Interviewer: A tyrosine on one of the target's helices sits amid a cluster of binder side chains. The target is a Bet v I/Major latex protein domain-containing protein from Phaseoleae, and its partner is an 88-residue minibinder.

The target sequence: MIISLSGKISTELPVHATAEKWFHIMTKKLHHIQHVAGKIHGAKLHQGDDWHVNDSVKHWTYTLDGKTVTCLETIESVDEEKKRIAFKLFGEAIDDKYKVFNITFEAIEKDGGSAAVKWSIEYEKVSEEVHAPYGYLELYDHVTRDVDVHLLEGEKVSANKN

The starting binder: MTELEEVKAEVESLLNYKRKFEDGHVIQEFEYDGDKVEQIFFGGRVTINIYTSEGERLITIVIDLGNASLDELEEEAMRLLRHQFSDR

In silico complex, binder last:
Amino acid sequence: MIISLSGKISTELPVHATAEKWFHIMTKKLHHIQHVAGKIHGAKLHQGDDWHVNDSVKHWTYTLDGKTVTCLETIESVDEEKKRIAFKLFGEAIDDKYKVFNITFEAIEKDGGSAAVKWSIEYEKVSEEVHAPYGYLELYDHVTRDVDVHLLEGEKVSANKN
Amino acid sequence: MTELEEVKAEVESLLNYKRKFEDGHVIQEFEYDGDKVEQIFFGGRVTINIYTSEGERLITIVIDLGNASLDELEEEAMRLLRHQFSDR
């Protein structure tokens, strides 16, 4: 059985923090994710001096399928109106398995004031023996739930200060 | 027994398993590790909805393989579910 080397997988998760707060942390506070998400163990600038611009390269350390791995990441585009961010992943955990590994994050406003986040992965495998990157969807599920809790705690603290 | 036949046998043995065909879509419903799962196959795409036992939506996952067969998608859908529940 031969499956195409290219594919797209995505996950959409209901969240409690607003789409605006989600988009803000992902575009302005990306470096803070390492402090709030249990599966993310470290993040640092590998190249450049600004986390949130197209040409900066970030180095991430994280747990994937029970193992600690690393990758490099760049922001490829930011769409403020759609609250969408495109990332490219490459390096240690990626290159031996995927020729292309593009992530899209989107914060989505829902009717009634609720929100969701969507993570999409467009990939091209290096060979047929490589599986689709399902472990990354699980990782993003865990990261999303941890960050959502953090964003709600910040809202509670800010409201109390006022 | 091929890997595909093993996957089909596994899915058919799941609690509350149902399979139906509606307007070009194949729909499988079952219980997996305490959660309710709905898989909707159409073309080279499967949408997987996961709900709590009380019916609250937890997550929606889409696998889009373009030119994959139904059998290939069924196999990939189960591979994803195993990953989704591997920490439980």

How do the two meet?

Designer: That tyrosine is the target's Y134, and the binder surrounds it with I63 from strand 5 and E76, R79, L80 and H83 from helix 2. Strand 5 also pairs with a target strand, through backbone hydrogen bonds from binder T60, V62 and D64 to target E12, S10 and K8. All structures and binding effects here come from computation, not measurement.

Interviewer: With the starting binder as the reference, what does the loop swap R57S do?

Designer: Predicted binding is essentially unchanged. The arginine only grazes the target's E12 and P14, and serine keeps a light touch on P14. The long, positive side chain apparently adds little at this edge of the site, and the reference stays.

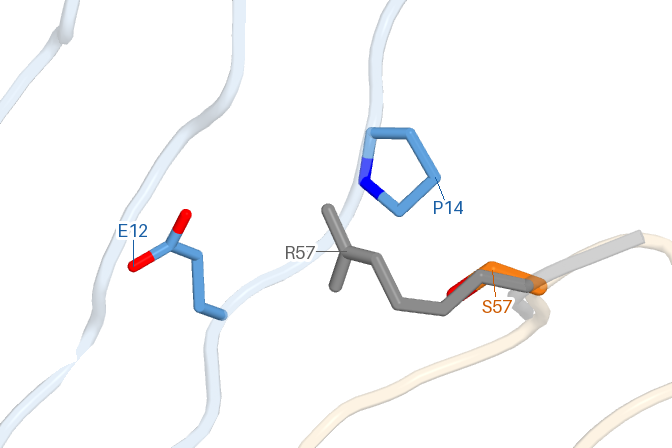
R57S beside target E12 and P14, with the old side chain in gray, the new one in orange and target residues in blue. These views use one predicted model apiece and draw its polar contacts as dashes; a bond that most other predictions lack is treated as absent in the text.

Interviewer: What about L80W, in helix 2?

Designer: Computed binding goes down. Tryptophan rests against target Y134 as leucine does, but binder R79 loses its contact with that ring, and binder Q84 loses its hydrogen bond to target D141. Binder I61 also replaces I59 against target T11. The bulky indole probably shifts how the binder sits.

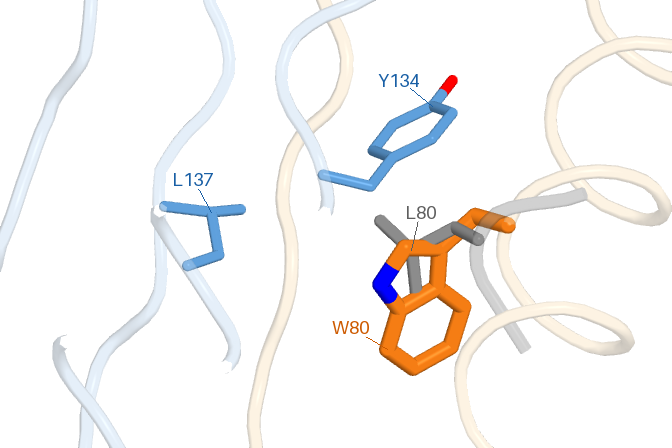
L80W with target Y134 and L137.

Interviewer: And I63F, on strand 5?

Designer: This mutant is far less likely to bind, by the model. Isoleucine fits against the target's I9 and Y134, bridging its strand and helix. With phenylalanine, the binder cannot be placed reliably. My inference is that a rigid ring is too large for that space, although it is also hydrophobic.

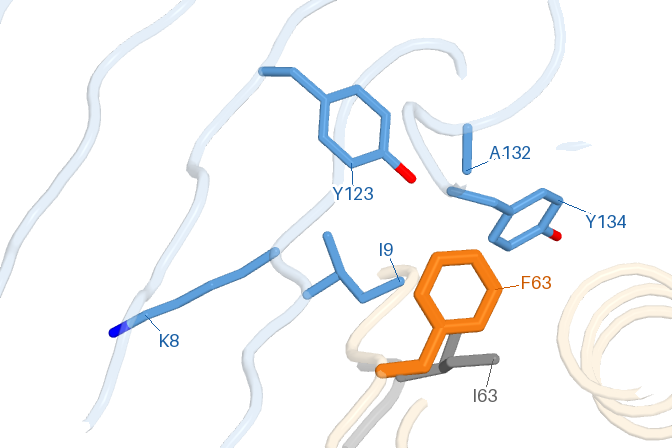
I63F among target K8, I9, Y123, A132 and Y134.

Interviewer: How does L65K fare, in the loop after that strand?

Designer: It is expected to reduce affinity sharply. Leucine brushes the target's I3, G7 and Y123, while lysine makes no lasting contact. Such light contacts hardly explain so large an effect. A charge may be poorly tolerated there, or leucine may help hold the binder's loop in shape.

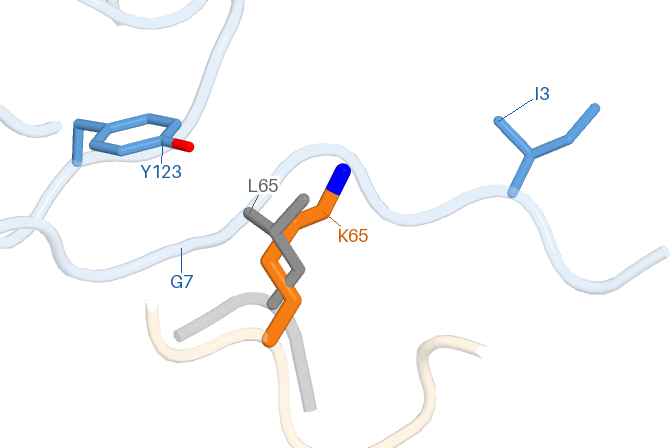
L65K near target I3, G7 and Y123.

Interviewer: What happens with L80T?

Designer: Predicted binding is greatly reduced. Leucine lies against target Y134, but the threonine mutant has no dependable docked arrangement. Threonine is polar and branches close to the backbone, which suits helices poorly, so it may disturb both helix 2 and the nonpolar contact.

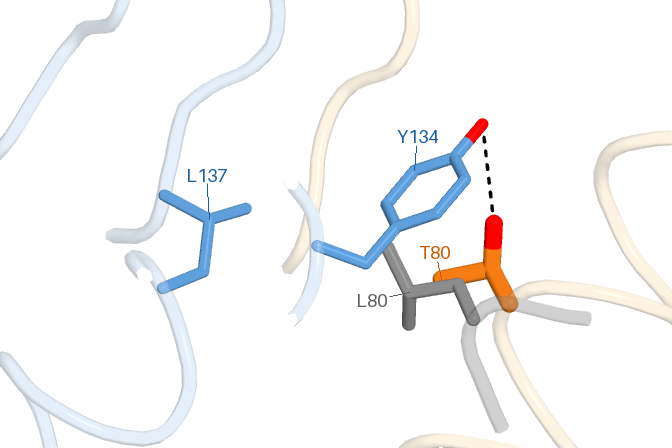
L80T with target Y134 and L137.

Interviewer: What about I59Y on strand 5, together with R79H in helix 2?

Designer: That mutant is expected to be a weaker binder. Isoleucine meets the target's T11 and L13, whereas tyrosine keeps only L13. Histidine retains arginine's contact with target Y134 but not with H131, and binder Q84 loses its hydrogen bond to target D141. Either added bulk at 59 or shorter reach at 79 could be responsible.

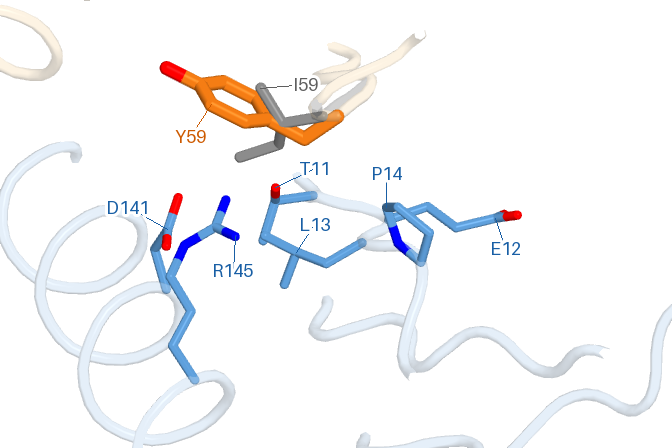
I59Y with target T11, E12, L13, P14, D141 and R145.

Interviewer: And L80A?

Designer: Computed binding goes up by a wide margin, and this mutant becomes the reference. Alanine still meets target Y134, so the contacts alone don't explain the gain. It plausibly lets the helix settle more comfortably against the ring. Given threonine's result, being smaller than leucine is not enough, but alanine is also nonpolar and favors helices.

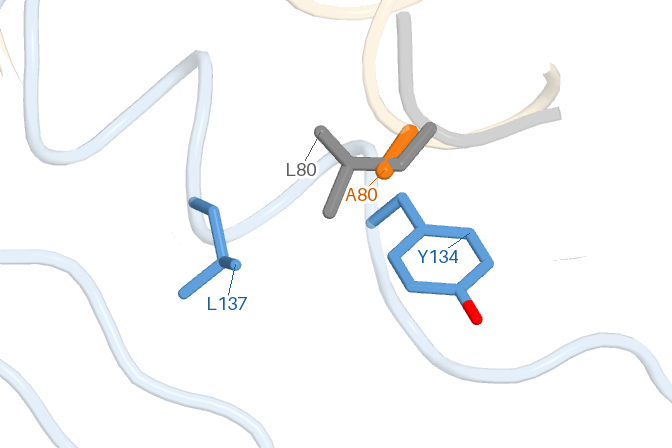
L80A with target Y134 and L137.

Interviewer: With A80 in place, what does E75V do in the same helix?

Designer: It is expected to enhance affinity, so it joins L80A in the reference. Neither glutamate nor valine holds a contact with the target, which leaves the interface offering no explanation. Removing a negative charge might act indirectly, through the binder's own structure or overall charge.

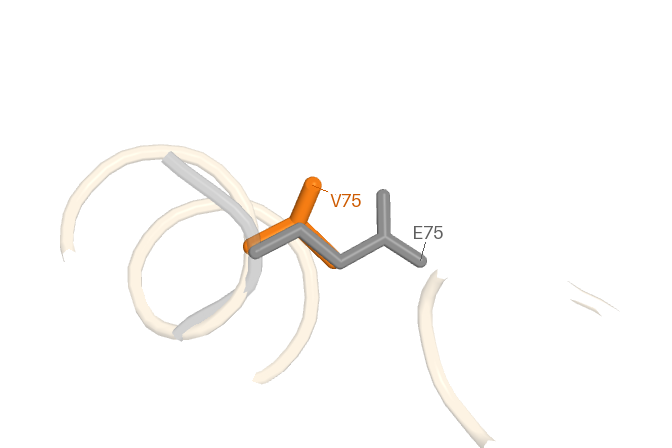
E75V, with no target residue near enough to be drawn.

Interviewer: How about R57E?

Designer: Predicted binding is reduced, and arginine stays. Glutamate sits more fully against target P14 than arginine does, and binder E3 gains a contact with target H131, so added contacts need not mean a better design. A negative charge may be unwelcome near the target's E12, though that is only an inference.

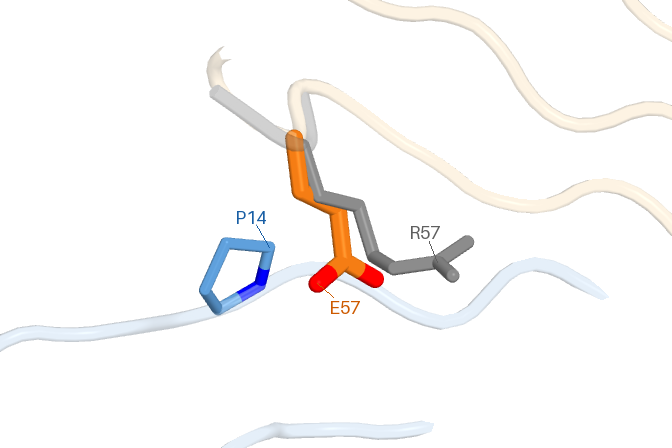
R57E beside target P14.

Interviewer: What if R57H is combined with D64S, on strand 5?

Designer: This mutant is less likely to bind, by the model. Histidine skims target P14 just as arginine does, and serine keeps the backbone hydrogen bond to target K8. Those unchanged contacts don't account for the decline, and neither swap can be blamed alone.

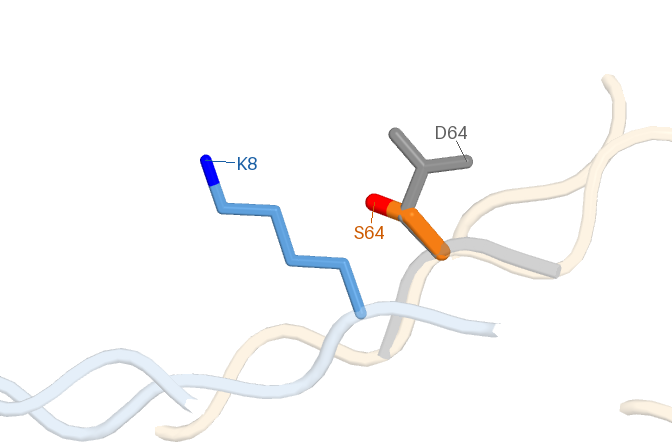
D64S beside target K8.

Interviewer: What comes of D33Y, in a loop, paired with I59A?

Designer: Predicted binding is improved, and both swaps enter the reference. Position 33 has no persistent contact with the target in either form. At 59, isoleucine presses against target T11, L13 and D141, while alanine only brushes those residues, along with E12 and P14. A backbone hydrogen bond from binder T60 to target T11 disappears, as does a salt bridge from binder D87 to target K39. A smaller side chain might ease crowding beside the paired strands, but the gain belongs to the two swaps together.

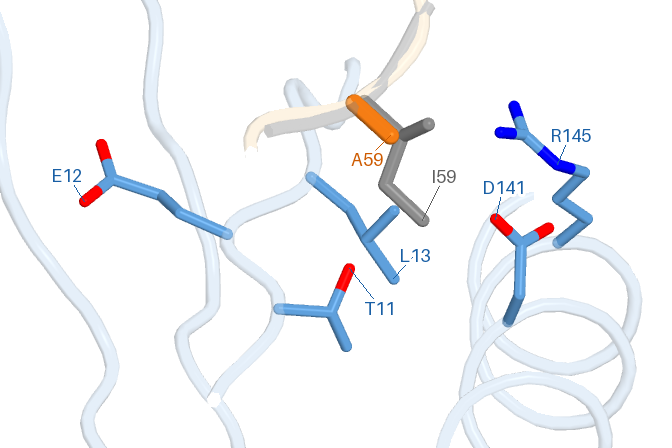
I59A with target T11, E12, L13, D141 and R145.

Interviewer: And R79T with A80I, side by side in helix 2?

Designer: Computed binding goes down. Arginine hydrogen-bonds to target H131 and lies against both H131 and Y134, while threonine keeps only Y134. Isoleucine at 80 reaches target L137 as well as Y134, and binder R57 settles against target P14, but these additions evidently don't compensate. The cause could be the lost hydrogen bond, renewed bulk at 80, or two neighboring beta-branched residues in a helix.

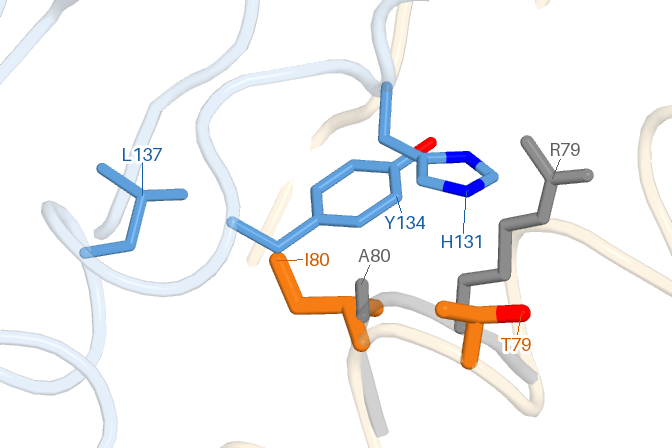
R79T and A80I with target H131, Y134 and L137.

Interviewer: How does I63A fare alongside E76R, in helix 2?

Designer: The mutant is expected to be a much weaker binder. Alanine scarcely reaches target I9 and Y134, where isoleucine fits closely. Glutamate at 76 rests on target Y134 and hydrogen-bonds to it, whereas arginine gives that up and brings a positive charge near target K125. Binder R79 also stops resting against target H131 and Y134. A gap in the nonpolar contact and charge repulsion are both plausible causes, and their shares can't be separated.

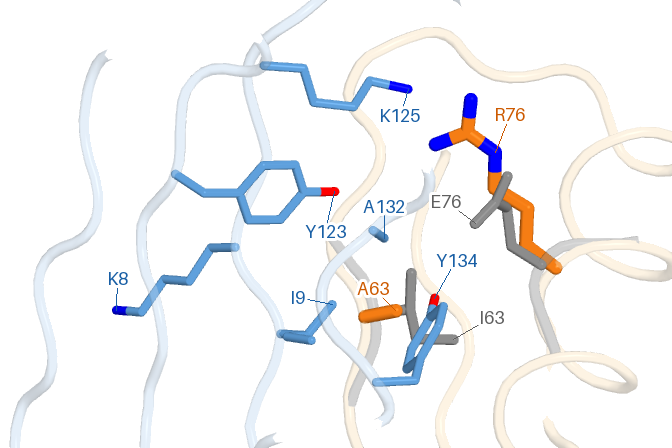
I63A and E76R among target K8, I9, Y123, K125, A132 and Y134.

Interviewer: What does R57I do?

Designer: Computed binding stays about level, so the reference keeps arginine. Both side chains make only glancing contact with target P14. As with serine, this suggests that the position contributes little and can do without its positive charge.

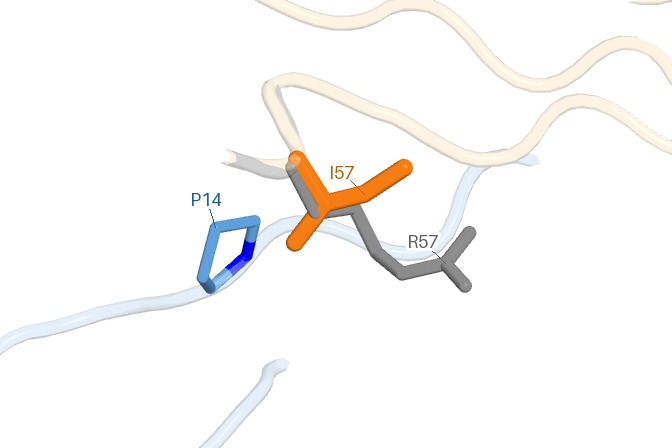
R57I beside target P14.

Interviewer: What about D87T, in the loop after helix 2?

Designer: That swap is expected to reduce affinity. Aspartate hydrogen-bonds to target H142, although it lies near the similarly charged target E138. Threonine removes that repulsion but loses the bond and merely grazes E138. Binder E3 gains a contact with target H131. The hydrogen bond seems to be worth more than the repulsion costs.

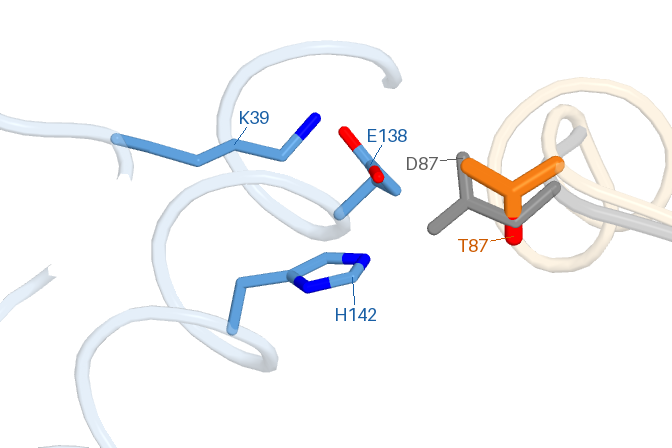
D87T with target K39, E138 and H142.

Interviewer: And L58E, on strand 5?

Designer: Predicted binding is about the same, and leucine stays. Either residue hydrogen-bonds to target R145 through its backbone, which probably explains why the side chain matters little. Glutamate shows no salt bridge to that arginine, despite the opposite charge.

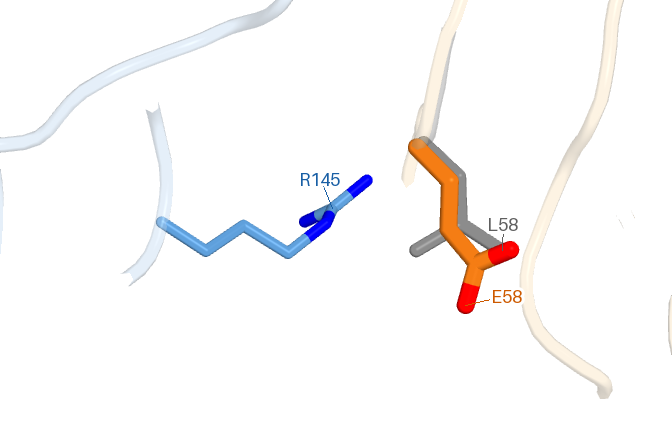
L58E beside target R145.

Interviewer: Which design ranks highest overall?

Designer: The reference carrying D33Y, I59A, E75V and L80A. It is expected to be a far stronger binder than the starting design, and its interface is predicted with confidence.

Its sequence: MTELEEVKAEVESLLNYKRKFEDGHVIQEFEYYGDKVEQIFFGGRVTINIYTSEGERLATIVIDLGNASLDELEVEAMRALRHQFSDR

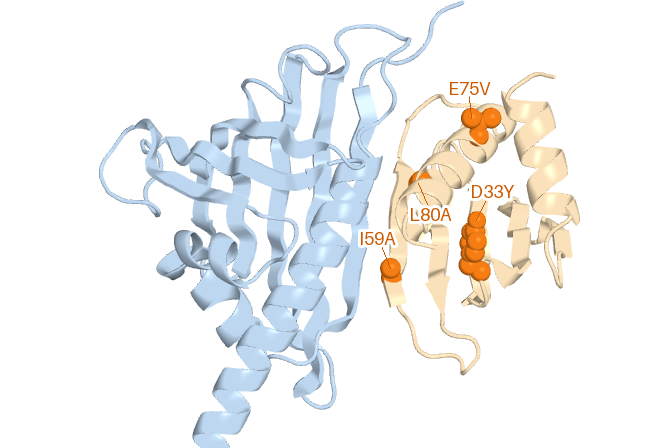
The whole final complex, with the target in pale blue, the binder in pale orange and the side chains that differ from the start as orange spheres.

Interviewer: So what does this target want from a binder?

Designer: The predictions favor a paired strand and a close fit around target Y134. Binder T60, V62 and D64 supply the pairing through their backbones, and L58 adds a backbone bond to target R145. At binder position 63 they favor a medium-sized hydrophobic residue, isoleucine, spanning target I9 and Y134. At 80 they favor small, helix-friendly alanine, the largest gain from a single swap.

Polar contacts surround that center in the best design. Binder E76 hydrogen-bonds to target Y134, R79 to target H131, and D87 to target H142. Binder H83, Q84 and S86 bond to target D65, D141 and E138 respectively, though no swap tests those three.

The predictions argue against phenylalanine at binder position 63, tryptophan or threonine at 80, lysine in place of L65, glutamate at 57 and threonine at 87. A positive charge at 76, near target K125, also looks unfavorable, and a small residue at 59 looks preferable to an aromatic one, but both readings rest on paired swaps. There appears to be more freedom at the edge of the site, where position 57 accepts serine or isoleucine and 58 accepts glutamate.